# Substitutions in a minibinder against PTS sugar transporter subunit IIA

Our target was the PTS sugar transporter subunit IIA from Enterobacterales.

Target sequence: MPRTEAAASPVPLMAPSLVLLDEAIPDKYEAIKRLTDNLALHQRAVSGPEAERAIWQREACFSTALGFSVAVPHCKSDAILQNSLSVLRLAAPLPWGDGVDVQLVMMLTLNTQGQTEHMRIFSALARRLMHPAFREQLMHAPTPEALVAFLGAELGG

Starting binder sequence: SLLTFKELIERANSIIDKLSPEKKIVAKMLLYLYLLENPNGEGDTSEDADRRRRALLAALERVARAR

Modelled complex:
């Protein structure tokens, strides 16, 4: 069923409100808490603690440190009301475990309802993250709006 | 004979640990996507789960062999 693309936003996954820039955060626990509390604040999750639990359950399986100072915490859970890609850019690198520091945290949180087409965007994002120029653009985006616009242009959104 | 979640993780780790940094990104992404697509799959012992797990391992092996 075609809907007018001018009337509907095709990017509910990303929004400036989900982008937190240049924050001073002391450790991984506080970084995840900041991101999950922000989801709840913007009605993307049932609550901060429930979203946080889902993230930590996944973290227990494998490290989400992707390399090149990037972490990608993620979950698929009933705690998530609306599929979201959140970004936390840190003022300084912080430990993510196993002696690895990160400065850019990109958190993908998906609900358990239906098919998620956002998997293609996450896959494209991972491939773009291989490139230093792409990572530099994320690290130097001046505003949440600019960062969301950049991601939308690069990921086909 | 069906591949368990624990066995999947062990074999995936073995492949990933030997990869170059760039290939690790691709391989880790494939594993993360598998986990997102299978959120309650840890305890799943079905033939469907086995097939999906073996498909992931095959994809990881292809990353390891790529130029």
């Amino acid at each position: 069923m075609p809907r007018t693309e001018a009337a509907a936003s095709p990017v509910p996954l990303m929004a400036p409100s989900l982008v937190l820039l240049d924050e001073a955060i002391p450790d991984k626990y506080e970084a995840i808490k900041r991101l999950t509390d922000n989801l709840a604040l913007h009605q993307r999750a049932v609550s901060g603690p429930e979203a946080e639990r889902a993230i930590w359950q996944r973290e227990a399986c494998f490290s989400t440190a992707l390399g090149f100072s990037v972490a990608v915490p993620h979950c698929k859970s009933d705690a998530i009301l609306q599929n979201s890609l959140s970004v936390l850019r840190l003022a300084a690198p912080l430990p993510w475990g196993d002696g690895v520091d990160v400065q850019l945290v990109m958190m993908l949180t998906l609900n358990t309802q239906g098919q998620t087409e956002h998997m293609r965007i996450f896959s494209a994002l991972a491939r773009r993250l291989m490139h230093p120029a792409f990572r530099e653009q994320l690290m130097h985006a001046p505003t949440p709006e600019a960062l969301v616009a950049f991601l939308g242009a690069e990921l086909g959104g | 004979s069906l591949l368990t979640f624990k066995e999947l993780i062990e074999r995936a780790n073995s492949i990933i640990d030997k990869l170059s940094p760039e290939k690790k990104i691709v391989a880790k992404m494939l594993l993360y996507l598998y986990l997102l697509e299978n959120p309650n799959g840890e305890g799943d012992t079905s033939e469907d789960a086995d097939r999906r797990r073996r498909a992931l391992l095959a994809a990881l092996e292809r990353v390891a062999r790529a130029r």

Nothing here was tested at the bench; every structure and outcome is a model's prediction.

## Step 1: K28→H

We begin in the binder's second helix. When K28→H was modeled, the complex with the target was destabilized. Lysine had rested against target L66 and hydrogen-bonded to the backbone of target A65. Histidine kept the packing but lost the bond, probably because its shorter, stiffer side chain could not reach. The starting design remained the current lead.

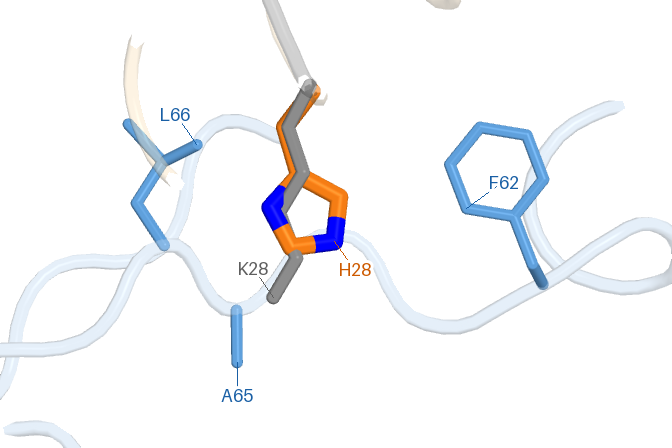
K28→H beside target F62, A65 and L66, with the old side chain in gray, the new one in orange and target residues in blue. Dashes in these pictures mark polar contacts in a single prediction; only those that persist from model to model count as bonds in the text.

## Step 2: V26→W and K28→A

Relative to the current lead, V26→W with K28→A made a far poorer predicted binder. V26, also in the second helix, had touched target M130, but the variant could not be placed reliably on the target. Tryptophan added considerable bulk, while alanine removed the group that bonded to target A65. Either could have been responsible, and neither was kept.

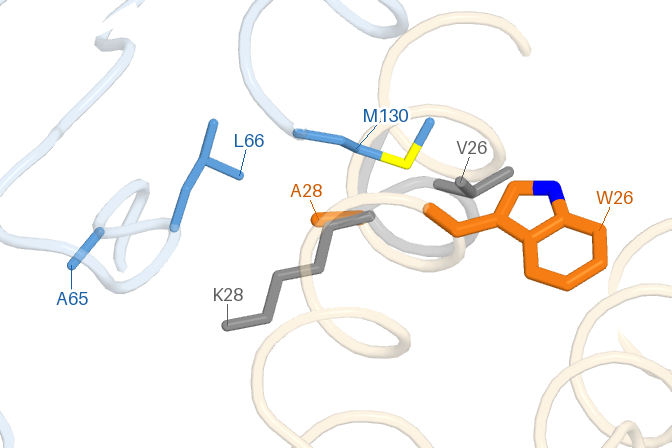
V26→W and K28→A with target A65, L66 and M130.

## Step 3: M29→N

M29→N yielded a binder expected to grip the target less firmly than the current lead. Methionine had lain against target A126. With asparagine, the binder sat in a different orientation, and the new side chain hydrogen-bonded to target R58 and the S63 backbone while touching F62 and F122. Those new bonds did not rescue it, which suggests that the original arrangement relied on a nonpolar side chain here. Methionine stayed.

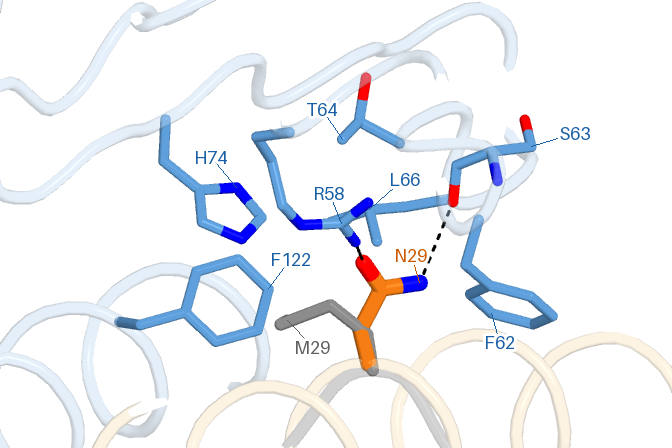
M29→N, with the old binder laid onto the new pose, among target R58, F62, S63, T64, L66, H74 and F122.

## Step 4: Y32→H

Against the target, the Y32→H form was predicted to perform on a par with the current lead. One turn along from M29, tyrosine had hydrogen-bonded to the target's S63 backbone and packed against T64, L66, H74 and F122. Histidine retained target T64 and H74, picked up F62 and gave up the rest. A smaller polar ring was apparently enough, but it offered no advantage, so tyrosine remained.

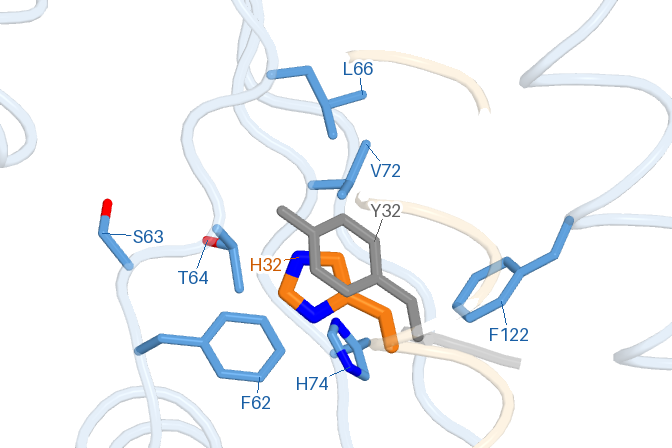
Y32→H surrounded by target F62, S63, T64, L66, V72, H74 and F122.

## Step 5: K28→V

In the K28→V variant, the binder's modeled hold on the target was much weaker. Valine still touched target L66, but its side chain had no way to bond to target A65. Its branching close to the backbone also suits helices poorly, which may have added to the cost. Binder E37 gained a hydrogen bond to target H118, evidently too little to compensate, and the substitution was dropped.

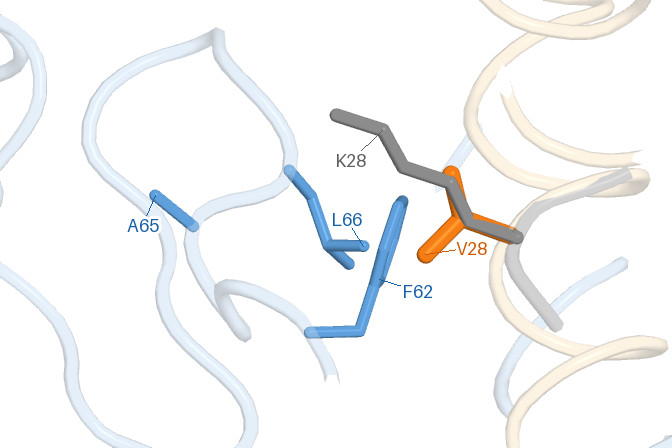
K28→V next to target F62, A65 and L66.

## Step 6: I25→W and Y32→W

When I25→W and Y32→W were modeled together, the complex was strongly destabilized. In the second helix, I25 had nestled against target L66, F68 and M130. Tryptophan there added target G67, L129 and a hydrogen bond to the A126 backbone. W32 reached target V72 but lost T64 and the bond to S63.

Meanwhile, binder P21 left target F68, and binder L36 left target C75 and L110. Perhaps the large rings disturbed the seating of the helix, though we cannot blame either alone. The current lead stood.

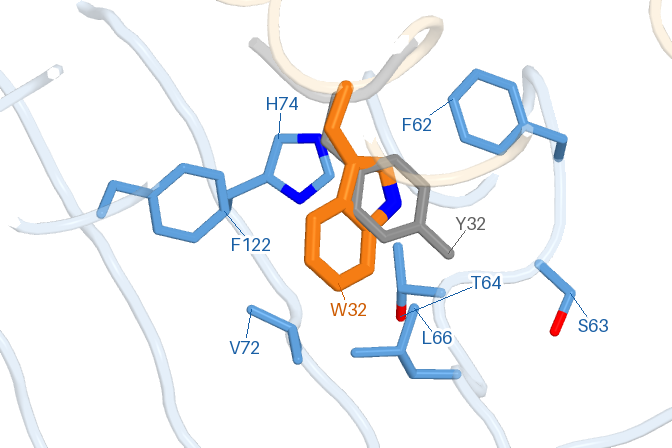
The Y32→W substitution amid target F62, S63, T64, L66, V72, H74 and F122.

## Step 7: K28→Y

Relative to the current lead, K28→Y made a poorer binder in the prediction. You have seen these contacts before: packing on target L66 survived, and the bond to target A65 vanished. Tyrosine can donate a hydrogen bond, but its rigid ring presumably held the hydroxyl out of position. Lysine was retained.

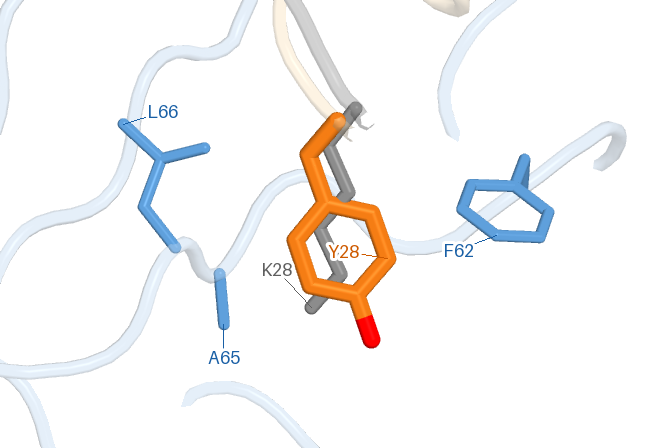
K28→Y alongside target F62, A65 and L66.

## Step 8: P21→Y and Y32→Q

P21→Y with Y32→Q yielded a binder computed to grip far less firmly than the current lead. Near the start of the second helix, Y21 preserved proline's contact with target F68 and added a hydrogen bond to its backbone. Q32 kept the bond to target S63, and its own backbone bonded to target H74, but it no longer packed against L66 or F122.

Binder K28 gained contact with target F62, while binder L33 lost target M119. The extra hydrogen bonds may have been a poor trade for nonpolar packing, or proline may have been needed to shape the helix start. Neither substitution went forward.

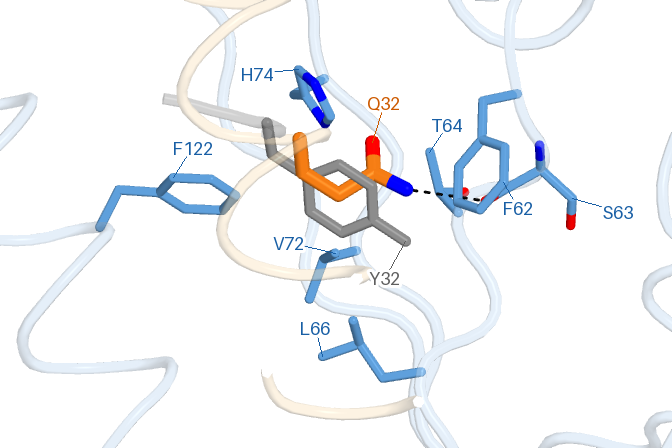
The Y32→Q substitution with target F62, S63, T64, L66, V72, H74 and F122.

## Step 9: K28→I

Against the target, the K28→I form was predicted to perform far worse than the current lead. No dependable bound structure emerged, so we have no new contacts to examine. Like valine, isoleucine branches near the backbone and lacks a side-chain donor for target A65, a plausible shared explanation. It was discarded.

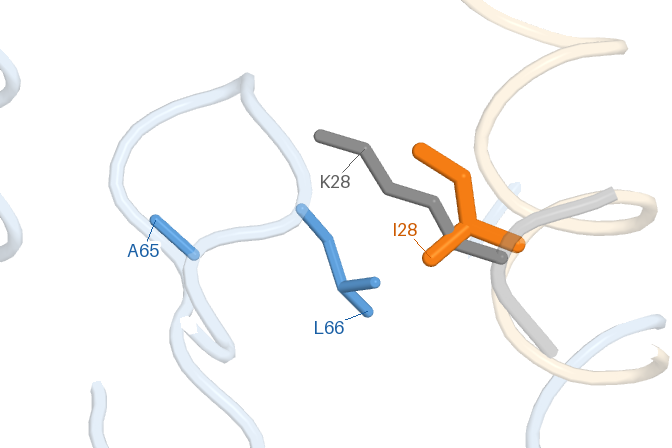
K28→I shown with target A65 and L66.

## Step 10: L8→A

In the L8→A variant, the binder's predicted hold on the target was stronger. This position lay in the first helix, and neither leucine nor alanine touched the target consistently. The differences appeared elsewhere: binder E22 met target M130, and binder E37 formed a salt bridge with target K76 and packed against Q115. Binder L35 lost target R58, and binder L36 lost target L110.

Alanine favors helices and might have let the binder settle differently, but any such effect was indirect. This variant became the current lead.

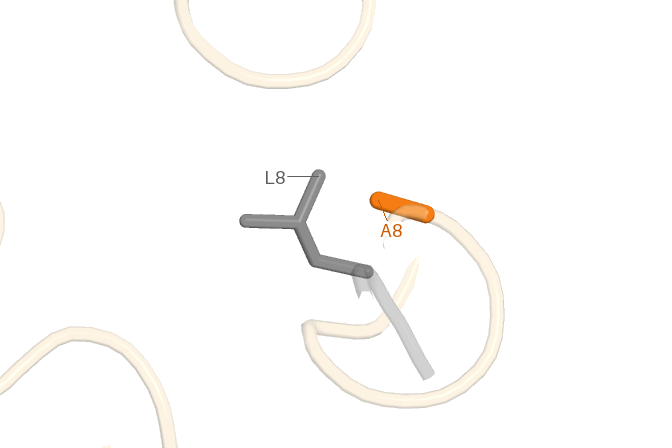
L8→A, with no target residue close enough to be drawn.

## Step 11: L35→Q

When L35→Q was modeled on that new background, the complex was destabilized. Leucine, late in the second helix, had packed against target F62. Glutamine kept that contact and both touched and hydrogen-bonded to target R58, but binder E37 lost its packing on target Q115 and a hydrogen bond to H118. A polar amide was probably a less suitable neighbor for the phenylalanine ring, so leucine stayed.

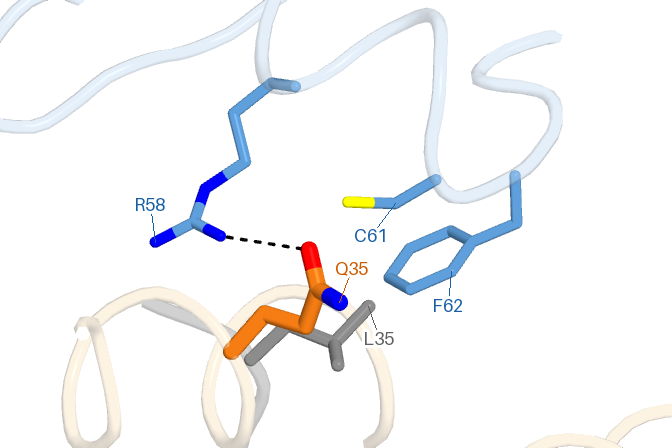
L35→Q near target R58, C61 and F62.

## Step 12: K28→E

Relative to the current lead, K28→E was expected to make a much poorer binder. The model found no convincing way to seat it on the target. Lysine's ammonium group most likely donated its bond to the carbonyl oxygen of target A65; a negatively charged glutamate could not do that and would tend to repel the oxygen. Lysine again remained.

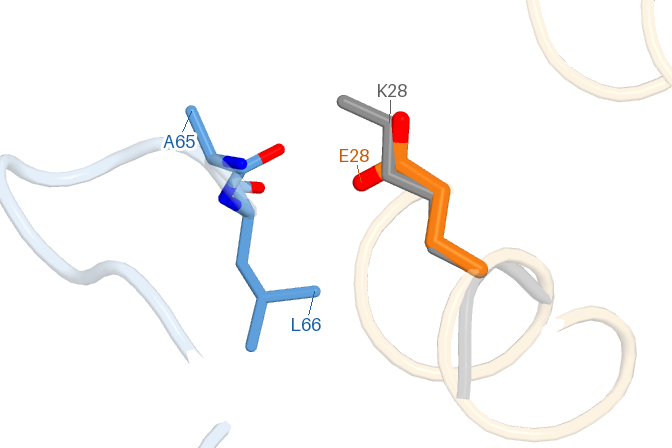
K28→E, with the variant laid onto the earlier design's pose, beside target A65 and L66.

## Step 13: L3→I and L33→Y

L3→I with L33→Y yielded a binder predicted to grip more firmly than the current lead. Position 3, in a loop near the binder's N-terminus, made no lasting target contact before or after. In the second helix, Y33 packed against target H118, M119 and F122, just as leucine had by this stage. The broader ring may have covered that helical surface better, but the substitutions were never separated, so we cannot assign the credit. Both entered the current lead.

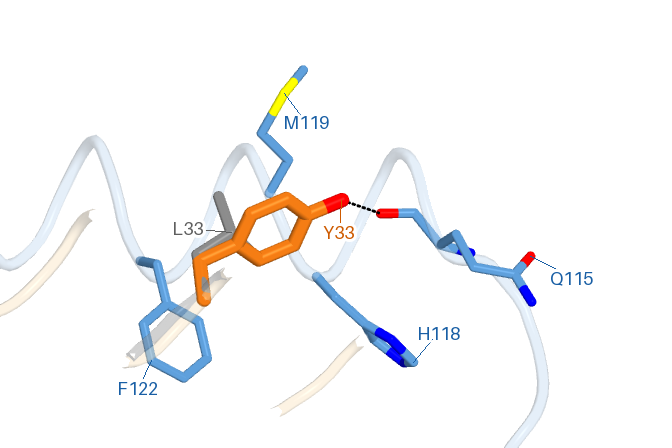
The L33→Y substitution facing target Q115, H118, M119 and F122.

## Step 14: I25→L

Against the target, the I25→L form performed worse than the current lead in the model. Isoleucine had been packing against target L66, F68 and L129; leucine kept these and added A126 and M130. Binder Y32 regained a bond to the target's S63 backbone, while binder E22 lost target M130. The contacts do not readily explain the decline, although isoleucine's shape may simply have fitted better. It stayed in place.

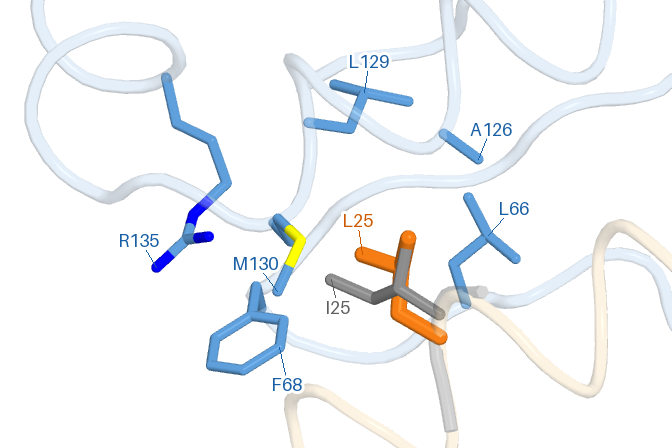
I25→L among target L66, F68, A126, L129, M130 and R135.

## Step 15: P21→G and Y32→W

In the variant with P21→G and Y32→W, the computed hold on the target was much weaker. Glycine gave up proline's contact with target F68 and probably made the helix start more flexible. Tryptophan extended tyrosine's packing to target F62 and V72, but lost the hydrogen bond that by now went to the target's T64 backbone. As in step 6, W32 arrived with a partner, leaving its own effect uncertain. The pair was set aside.

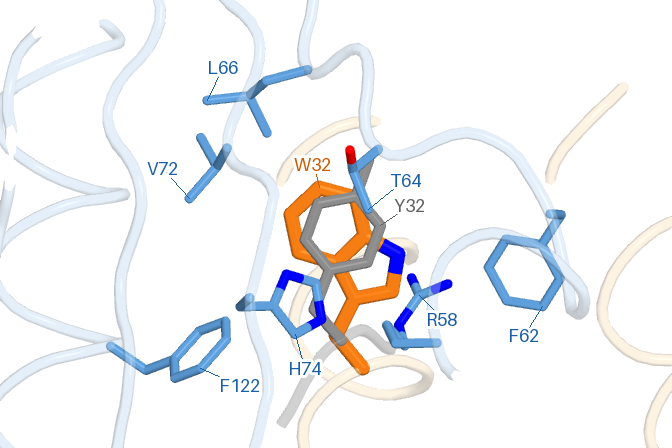
The Y32→W substitution with target R58, F62, T64, L66, V72, H74 and F122.

## Step 16: E22→M and M29→Y

When E22→M and M29→Y were modeled together, the complex was destabilized. Early in the second helix, M22 touched target M130 as glutamate had. M29 had been tucked among target L66, V72, F122, L125 and A126, whereas tyrosine met only F122 and S123.

Binder F5, Y32 and L36 gained target C61, V72 and H74, respectively, but binder P21, I25 and Y32 lost target F68, L129 and L66. A rigid ring may have fitted poorly where flexible methionine had sat, though E22→M could have contributed. Neither was adopted.

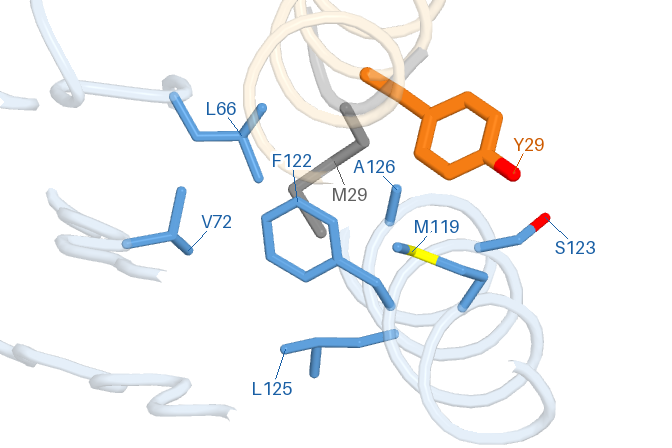
The M29→Y substitution beside target L66, V72, M119, F122, S123, L125 and A126.

## The resulting design and what the target favored

The best design overall came from step 13 and carried L3→I, L8→A and L33→Y. It was predicted to bind better than the starting design, with a confidently modeled interface.

Final binder sequence: SLITFKEAIERANSIIDKLSPEKKIVAKMLLYYYLLENPNGEGDTSEDADRRRRALLAALERVARAR

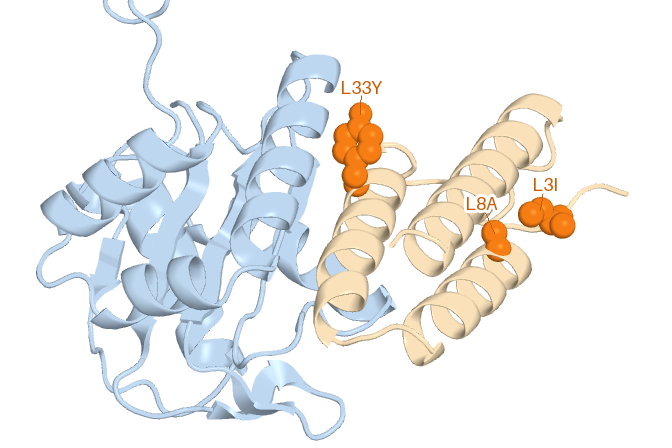
The whole final complex, with the target in pale blue, the binder in pale orange and side chains that differ from the start as orange spheres.

So what should you take away? The predictions favored a largely nonpolar face on the binder's second helix, with well-placed polar groups. The clearest preference was for binder K28, whose long side chain lay along target L66 and bonded to the A65 backbone. Every replacement tried fared worse, especially valine, isoleucine and glutamate.

Around it, the models favored branched I25 against target L66, F68 and L129, flexible M29 in the patch around target F122, and nonpolar L35 against target F62. Position 32 accepted tyrosine or histidine. Tyrosine at 33 and proline at 21 suited the best design, though neither position was varied alone. Binder I9 and L31 also covered target F62, L36 packed near target K76 and F122, and E37 paired with target K76, but these were never substituted.

The predictions argued against polar amides at 29 and 35 and, less decisively, against tryptophan at 25, 26 or 32, which was only tried in pairs. Extra contacts or hydrogen bonds did not by themselves improve predicted binding, while a smaller side chain away from the interface, alanine at position 8, did.